# Reshaping a minibinder's interface with a YopX domain protein

The target was a YopX protein domain-containing protein from an Omnitrophica bacterium, and its sequence here may cover only one domain.

Target: MNWYKIEVDDGTPRGYTYVGASEESFESISNKIMLNEVIRLDDLLYKKDGEVFKWEHWDNTLIPSVYINPKNVVTIMQFKDDPLVISK

Starting minibinder, 75 residues: SNMRALNEKIREVEKYESLISIRGGMRLARKIMRRMGYSEEEIDRILRRVRRRAGGRRYIDFLELLYIFKNVLNQ

A model of the two together, with the target as the first chain:
């Protein structure tokens, strides 16, 4: 399981950054981005007060996943370690 | 100071495997240079030189782009 930080241009000046997991390698995800193929991140994390947290599911039907339009990707970075252990 | 910030970013990014879009990279760089007090004319001149060196690529290794900026700013 690999952890990624993907910054996207969502039309706002700030943009948005996803932090999530994938079984795909950096090479595989990067190739998809360059070929304009949709990419998926799972186990999305959110950031509060400089710390990273898991999403909580109260009914087990909500899956914290996203499909990302590759045309909107600004950066993709692969974490060396689990981001829950490192706070950035 | 400008070189210090750029060198700090290089040290951060070299710890990761990463890509950056050229379009997104230029937009981010313009925002940073404005905050640092560059005029729009200076920014345009610098970004033209960087874009020329990056070529027609949509995505580039993030570290490679940072080194292109470093080389342009040292001229």
């Amino acid at each position: 399981m690999n952890w990624y930080k993907i910054e996207v241009d969502d039309g706002t000046p700030r943009g948005y950054t996803y932090v999530g997991a994938s079984e795909e390698s950096f090479e595989s995800i990067s190739n998809k981005i360059m070929l304009n193929e949709v990419i998926r991140l799972d186990d999305l994390l959110y950031k509060k007060d400089g710390e990273v947290f898991k999403w909580e599911h109260w009914d087990n039907t909500l899956i914290p996943s996203v499909y990302i339009n590759p045309k909107n990707v600004v950066t993709i970075m692969q974490f060396k370690d689990d981001p829950l252990v490192i706070s950035k | 100071s400008n070189m210090r910030a750029l060198n700090e970013k290089i040290r951060e990014v070299e710890k990761y495997e990463s890509l950056i879009s050229i379009r997104g990279g230029m937009r981010l760089a313009r925002k940073i240079m404005r905050r640092m007090g560059y005029s729009e004319e200076e920014i345009d001149r610098i970004l033209r030189r960087v874009r020329r060196r990056a070529g027609g690529r949509r995505y580039i290794d993030f570290l490679e782009l940072l080194y292109i900026f470093k080389n342009v700013l040292n001229q």

The site centered on a target strand running from Val74 to Phe79. The binder laid its first strand alongside it, with binder Glu17, Leu19 and Ser21 forming backbone hydrogen bonds to target Gln78, Ile76 and Val74, respectively. Nearby, a helical part of the target presented the hydrophobic side chains of Phe26, Ile33 and Met34.

All structures and effects described here were predicted by computation, and none was tested in an experiment. Each variant was built on the current lead, the best design up to that point, and compared with it.

## The paired strand and its flanking helices

The first mutation was Glu17→Thr, at a binder position that rested against target Phe26 while pairing with target Gln78. It yielded a binder predicted to grip the target more firmly than the starting design, and this became the current lead. Threonine kept both contacts, while binder Tyr59 lost a hydrogen bond to the backbone of target Pro70. The contacts did not explain the gain, though a smaller, uncharged side chain may have been a better neighbor for the aromatic ring.

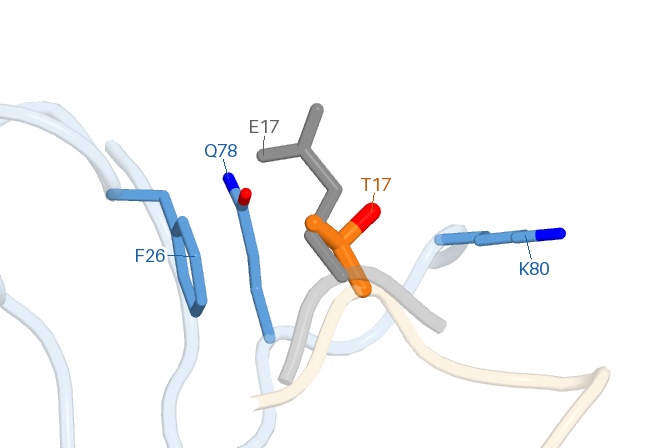
Binder Glu17→Thr beside target Phe26, Gln78 and Lys80, with the old side chain in gray, the new one in orange and target residues in blue. The close-ups each come from a single predicted structure, whose polar contacts are dashed; a bond that most other predictions lack is treated as absent in the text.

Next, Lys15→Arg and Arg23→Tyr were examined together. Binder Lys15 only grazed target Gln78 and Lys80, and binder Arg23 had no lasting contact. Predicted binding was essentially unaffected, so neither mutation was kept. Arg15 remained as peripheral as the lysine, and Tyr23 found no consistent partner on the target.

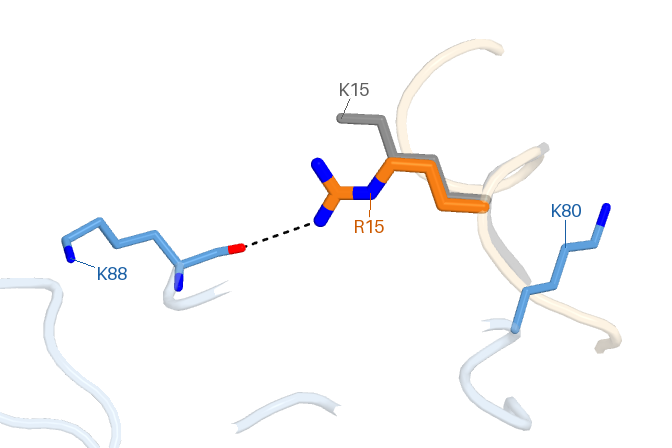
Binder Lys15→Arg with target Lys80 and Lys88.

Thr17→Asn revisited the binder position touching target Phe26 and Gln78. The modeled complex suggested little change in binding, and threonine stayed. Asparagine preserved those contacts and added a hydrogen bond to Gln78, while binder Tyr59 regained its bond to target Pro70. Extra hydrogen bonds can bring little net benefit, perhaps because polar groups must give up water to form them.

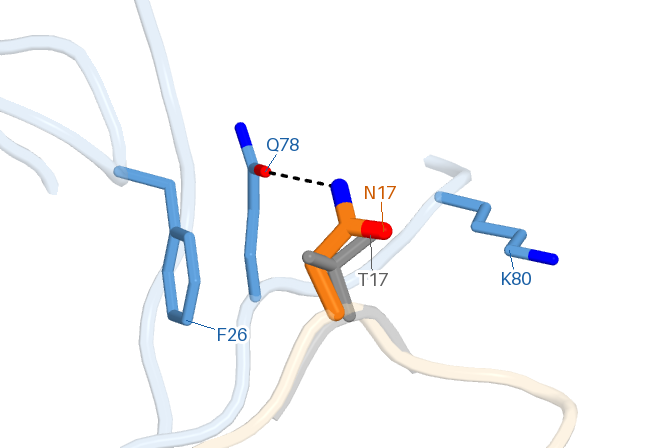
Binder Thr17→Asn with target Phe26, Gln78 and Lys80.

## The patch around target Ile33 and Met34

Tyr59, in the binder's second strand, lay against target Ile33 and Met34 and hydrogen-bonded to the backbone of target Val73. Tyr59→Arg yielded a binder expected to hold the target far less firmly than the current lead. It could not be placed reliably on the target, so its contacts were unknown. Trading an aromatic ring for a charge probably suited this hydrophobic patch poorly.

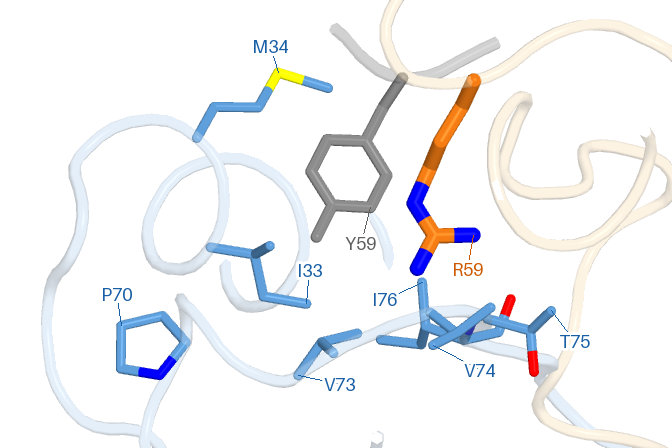
Binder Tyr59→Arg, laid onto the earlier design's pose, with target residues including Ile33, Met34 and Val73.

## Along the target strand to Lys80

Tyr16→Gln was examined at the start of the binder's first strand, where tyrosine covered target Met77, Gln78 and Phe79. Predicted binding was greatly diminished, and no dependable arrangement of the complex emerged. Glutamine likely could not replace the broad packing surface of the tyrosine.

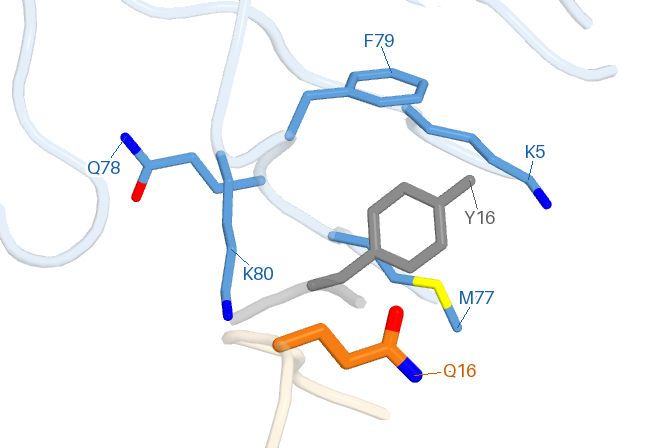
Binder Tyr16→Gln with target Lys5 and Met77 through Lys80.

Lys15→Tyr altered the adjacent binder residue, which brushed target Gln78 and Lys80. Modeling suggested much looser binding than for the current lead, and left the binder's position uncertain. The lysine's light contacts did not account for so large a loss.

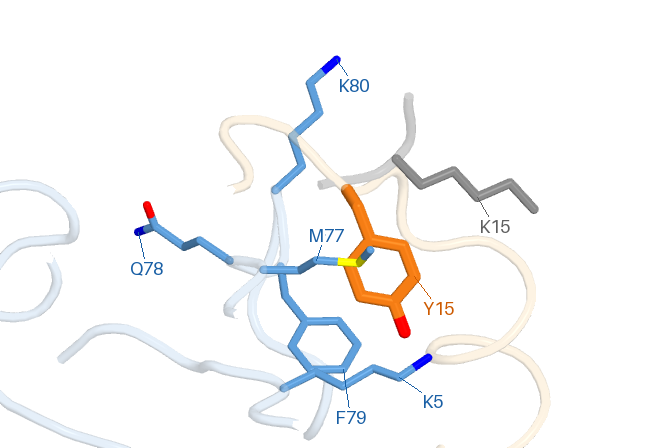
Binder Lys15→Tyr with target Lys5 and Met77 through Lys80.

Tyr16→Ile exchanged the binder's ring over target Met77, Gln78 and Phe79 for a branched aliphatic group. The resulting binder had a far weaker predicted grip than the current lead, with no trustworthy docking geometry. Hydrophobicity alone was apparently insufficient here.

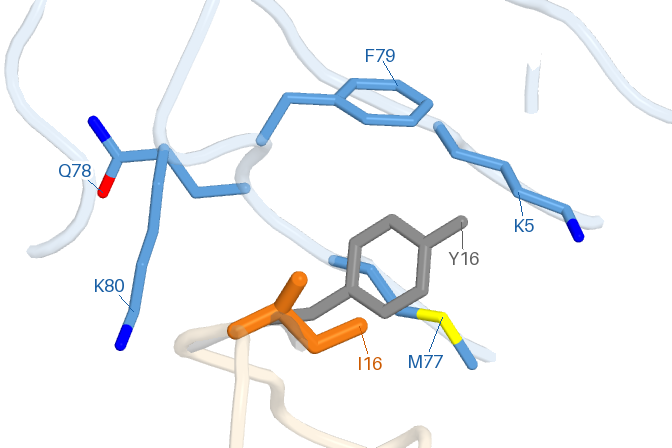
Binder Tyr16→Ile with target Lys5 and Met77 through Lys80.

Glu14→Gln and Ile20→Tyr were examined as a pair. The backbone of binder Glu14 hydrogen-bonded to target Lys80, and binder Ile20 leaned on target Thr75. Computed binding fell sharply, and the chains had no well-defined fit. A bulky ring may have crowded the paired strands, but the two mutations' effects could not be separated.

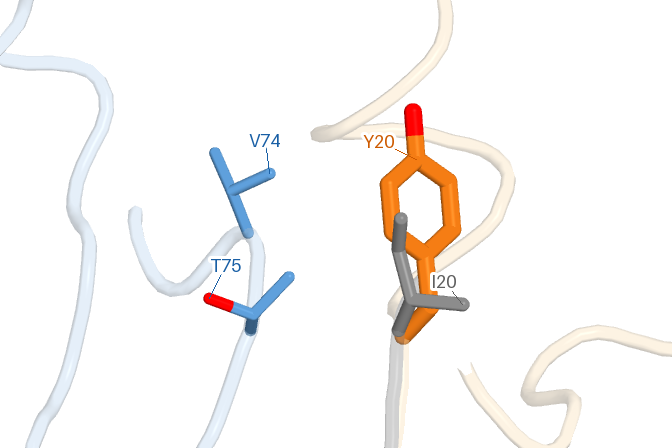
Binder Ile20→Tyr with target Val74 and Thr75.

Glu14→Asp shortened the binder residue whose backbone bonded to target Lys80, while keeping its charge. The modeled complex suggested looser binding than for the current lead. The bond survived, so the contacts offered no explanation. Aspartate is less favorable in helices than glutamate and may have unsettled the end of the binder's first helix.

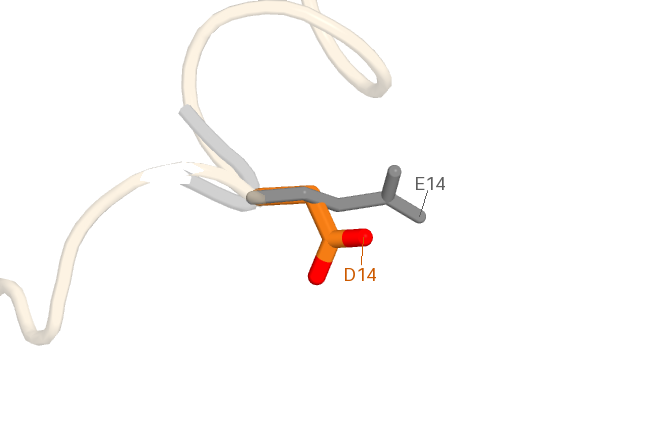
Binder Glu14→Asp, with no target residue close enough to be drawn.

Tyr16→Phe removed only the hydroxyl from the binder's ring on target Met77, Gln78 and Phe79. It yielded a binder predicted to grip far less firmly than the current lead, and its placement was unresolved. Together with the glutamine and isoleucine results, this implied a need for the whole tyrosine side chain, although no hydrogen bond had been identified to explain the hydroxyl's role.

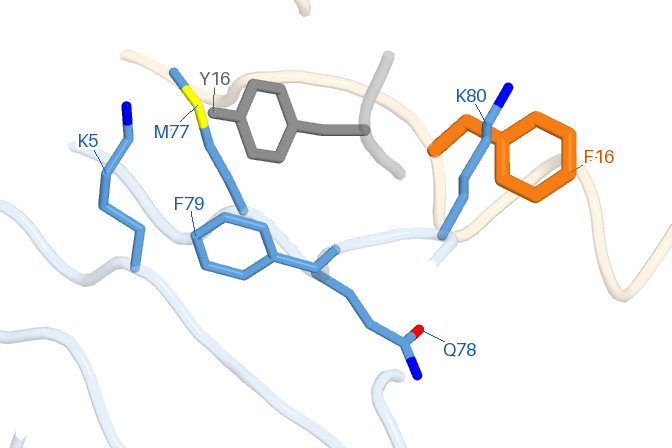
Binder Tyr16→Phe, laid onto the earlier design's pose, with target Lys5 and Met77 through Lys80.

Ser18→Asp and Ile20→Asp were then examined together, replacing binder residues that touched target Met77 and Thr75, respectively. Predicted binding was severely diminished, and no convincing complex formed. Either aspartate could have been responsible, since this residue favors strands poorly, is costly to bury and might have been repelled by target Glu7.

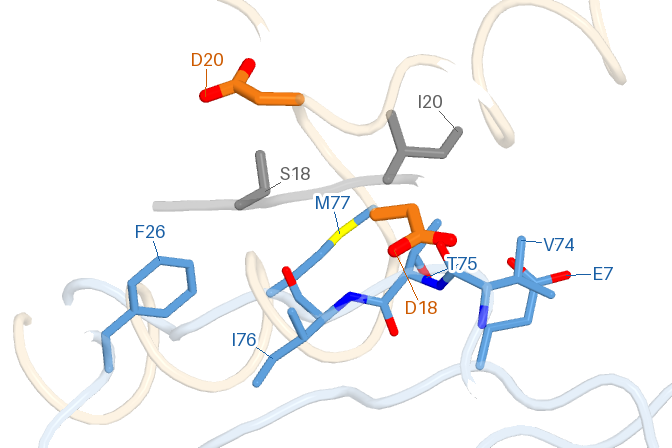
Binder Ser18→Asp and Ile20→Asp, laid onto the earlier design's pose, with target residues including Glu7, Thr75 and Met77.

## Between the target's helical face and its strand

Tyr59→Trp enlarged the binder's ring that met target Ile33 and Met34 and bonded to the backbone of target Val73. The modeled complex suggested tighter binding, and the variant became the current lead, carrying Thr17 and Trp59. Tryptophan gave up the hydrogen bond but kept the packing and extended it to target Val73, Val74 and Ile76. Wider nonpolar coverage probably outweighed the lost bond, which also fitted the poor result with arginine.

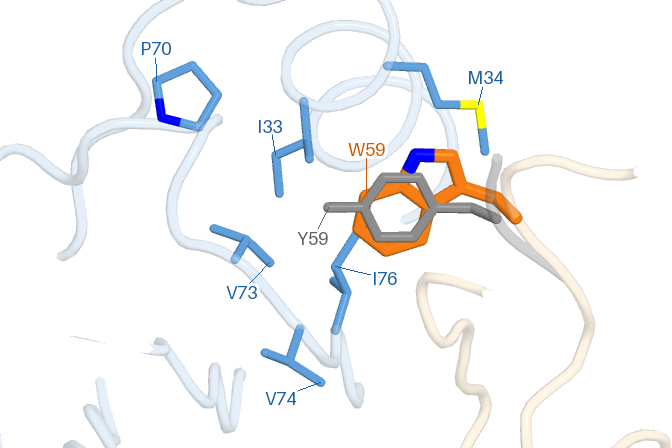
Binder Tyr59→Trp with target Ile33, Met34, Pro70, Val73, Val74 and Ile76.

Binder Leu19 sat against target Phe26 and paired through its backbone with target Ile76. Leu19→Phe yielded a binder expected to grip less firmly than the current lead. Phenylalanine retained both interactions and also reached target Ser30, so no lost contact explained the decline. The rigid ring may have fitted this space less comfortably than leucine.

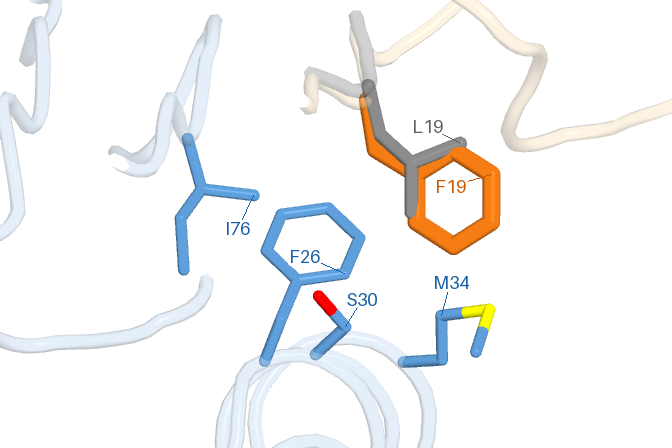
Binder Leu19→Phe with target Phe26, Ser30, Met34 and Ile76.

Thr17→Gly was examined next, removing the side chain from the binder residue that contacted target Phe26 and Gln78. Computed binding dropped steeply, with no reliable binding mode. Glycine offered little to set against Phe26, and its flexibility likely weakened the strand pairing.

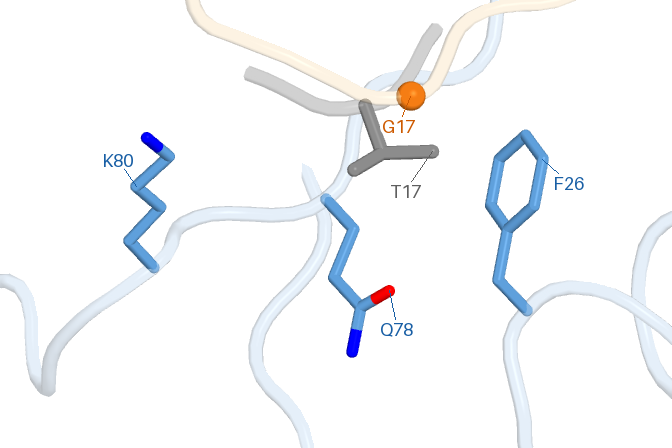
Binder Thr17→Gly with target Phe26, Gln78 and Lys80.

Glu14→Leu came with Leu19→Glu. Binder Glu14 had bonded through its backbone to target Lys80, while binder Leu19 had engaged target Phe26 and Ile76. Modeling suggested far looser binding than for the current lead and could not settle the binder's orientation. A carboxylate among hydrophobic target residues was a plausible cause, though the change at position 14 may also have contributed.

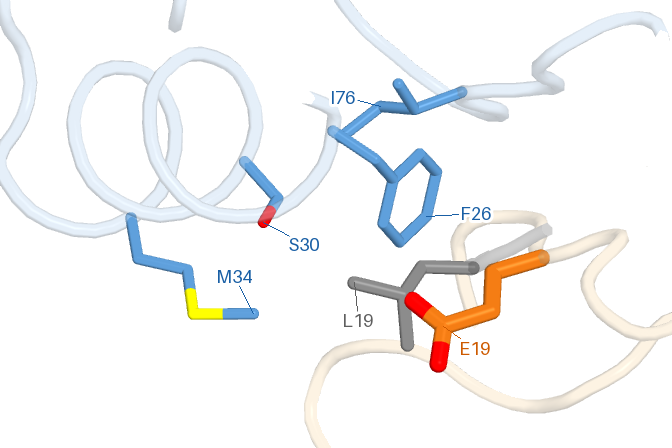
Binder Leu19→Glu, laid onto the earlier design's pose, with target Phe26, Ser30, Met34 and Ile76.

## Both faces of the paired strands

Ile22→Val and Phe62→Tyr changed the binder's second and fourth helices. Ile22 had no persistent target contact, whereas Phe62 lay over target Thr75 and Met77. The pair yielded a binder predicted to grip more firmly, and both mutations entered the current lead. Tyr62 kept the same partners, Val22 still had no regular contact, and binder Ser21 gained packing against target Val74. A hydroxyl may have suited the partly polar surface, or valine may have let the neighboring serine settle closer, but neither mutation was tried alone.

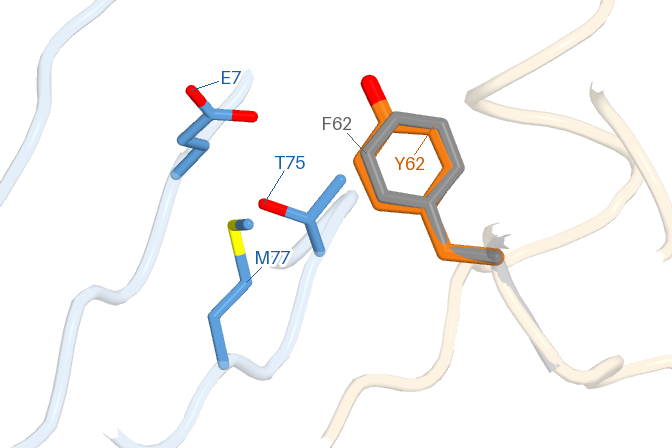
Binder Phe62→Tyr with target Glu7, Thr75 and Met77.

Thr17→Trp and Ile20→Leu were examined together. Binder Thr17 contacted target Phe26 and Gln78, and binder Ile20 now touched target Val74 and Thr75. Predicted binding was greatly diminished relative to the current lead. Trp17 added packing against target Gln78 and Lys80, and Leu20 kept the isoleucine's partners, but binder Trp59 lost contact with target Val74 and Ile76. One or both mutations may have shifted the binder at the expense of that hydrophobic patch.

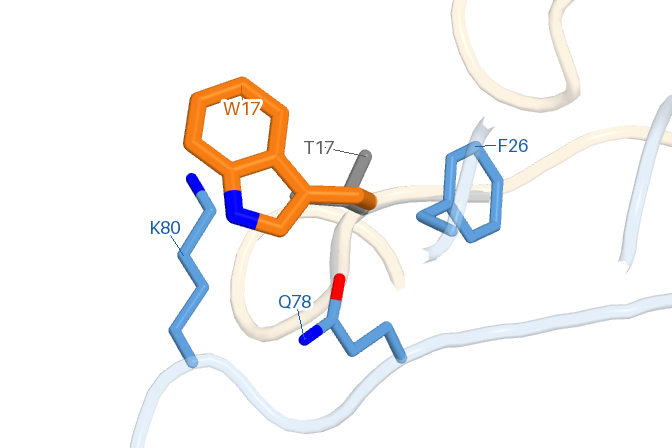
Binder Thr17→Trp with target Phe26, Gln78 and Lys80.

## The whole interface

The best design combined Glu17→Thr, Ile22→Val, Tyr59→Trp and Phe62→Tyr, and was predicted to bind far better than the starting design, with a confidently modeled interface.

Final minibinder: SNMRALNEKIREVEKYTSLISVRGGMRLARKIMRRMGYSEEEIDRILRRVRRRAGGRRWIDYLELLYIFKNVLNQ

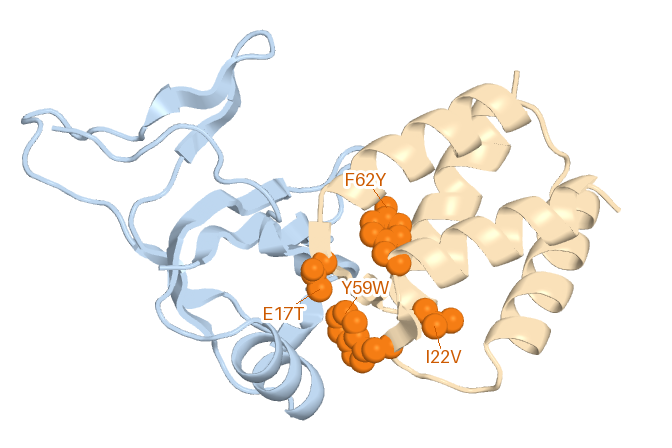
The final complex, with the target in pale blue, the binder in pale orange and side chains that differ from the start as orange spheres.

The predictions favored a binder whose residues 15, 17, 19 and 21 paired backbone to backbone with target Lys80, Gln78, Ile76 and Val74, with aromatic side chains around that pairing. Binder position 16 needed tyrosine over target Lys5 and Met77 through Phe79, and position 59 did best with tryptophan spanning target Ile33, Met34 and the strand. Tyrosine at binder position 62 suited target Thr75 and Met77, at least in combination with binder Val22.

Within the binder's strand, the predictions favored a small, neutral polar residue such as threonine or asparagine at 17, and leucine at 19 against target Phe26 and Met34. Binder Ser18 and Ile20 were best retained, though they were changed only in paired mutations. In the preceding helix, glutamate was preferred at 14, and lysine or arginine was acceptable at 15. Salt bridges from binder Glu12 to target Lys5 and from binder Arg27 to target Asp9 completed the interface but were never probed.

The predictions argued against new charges at the binder's packing positions, glycine in its paired strand, and aromatic rings at 15 and 19, and possibly at 17 and 20. Among the single mutations, added bulk improved predicted binding only at position 59, where the target offered more hydrophobic surface to cover.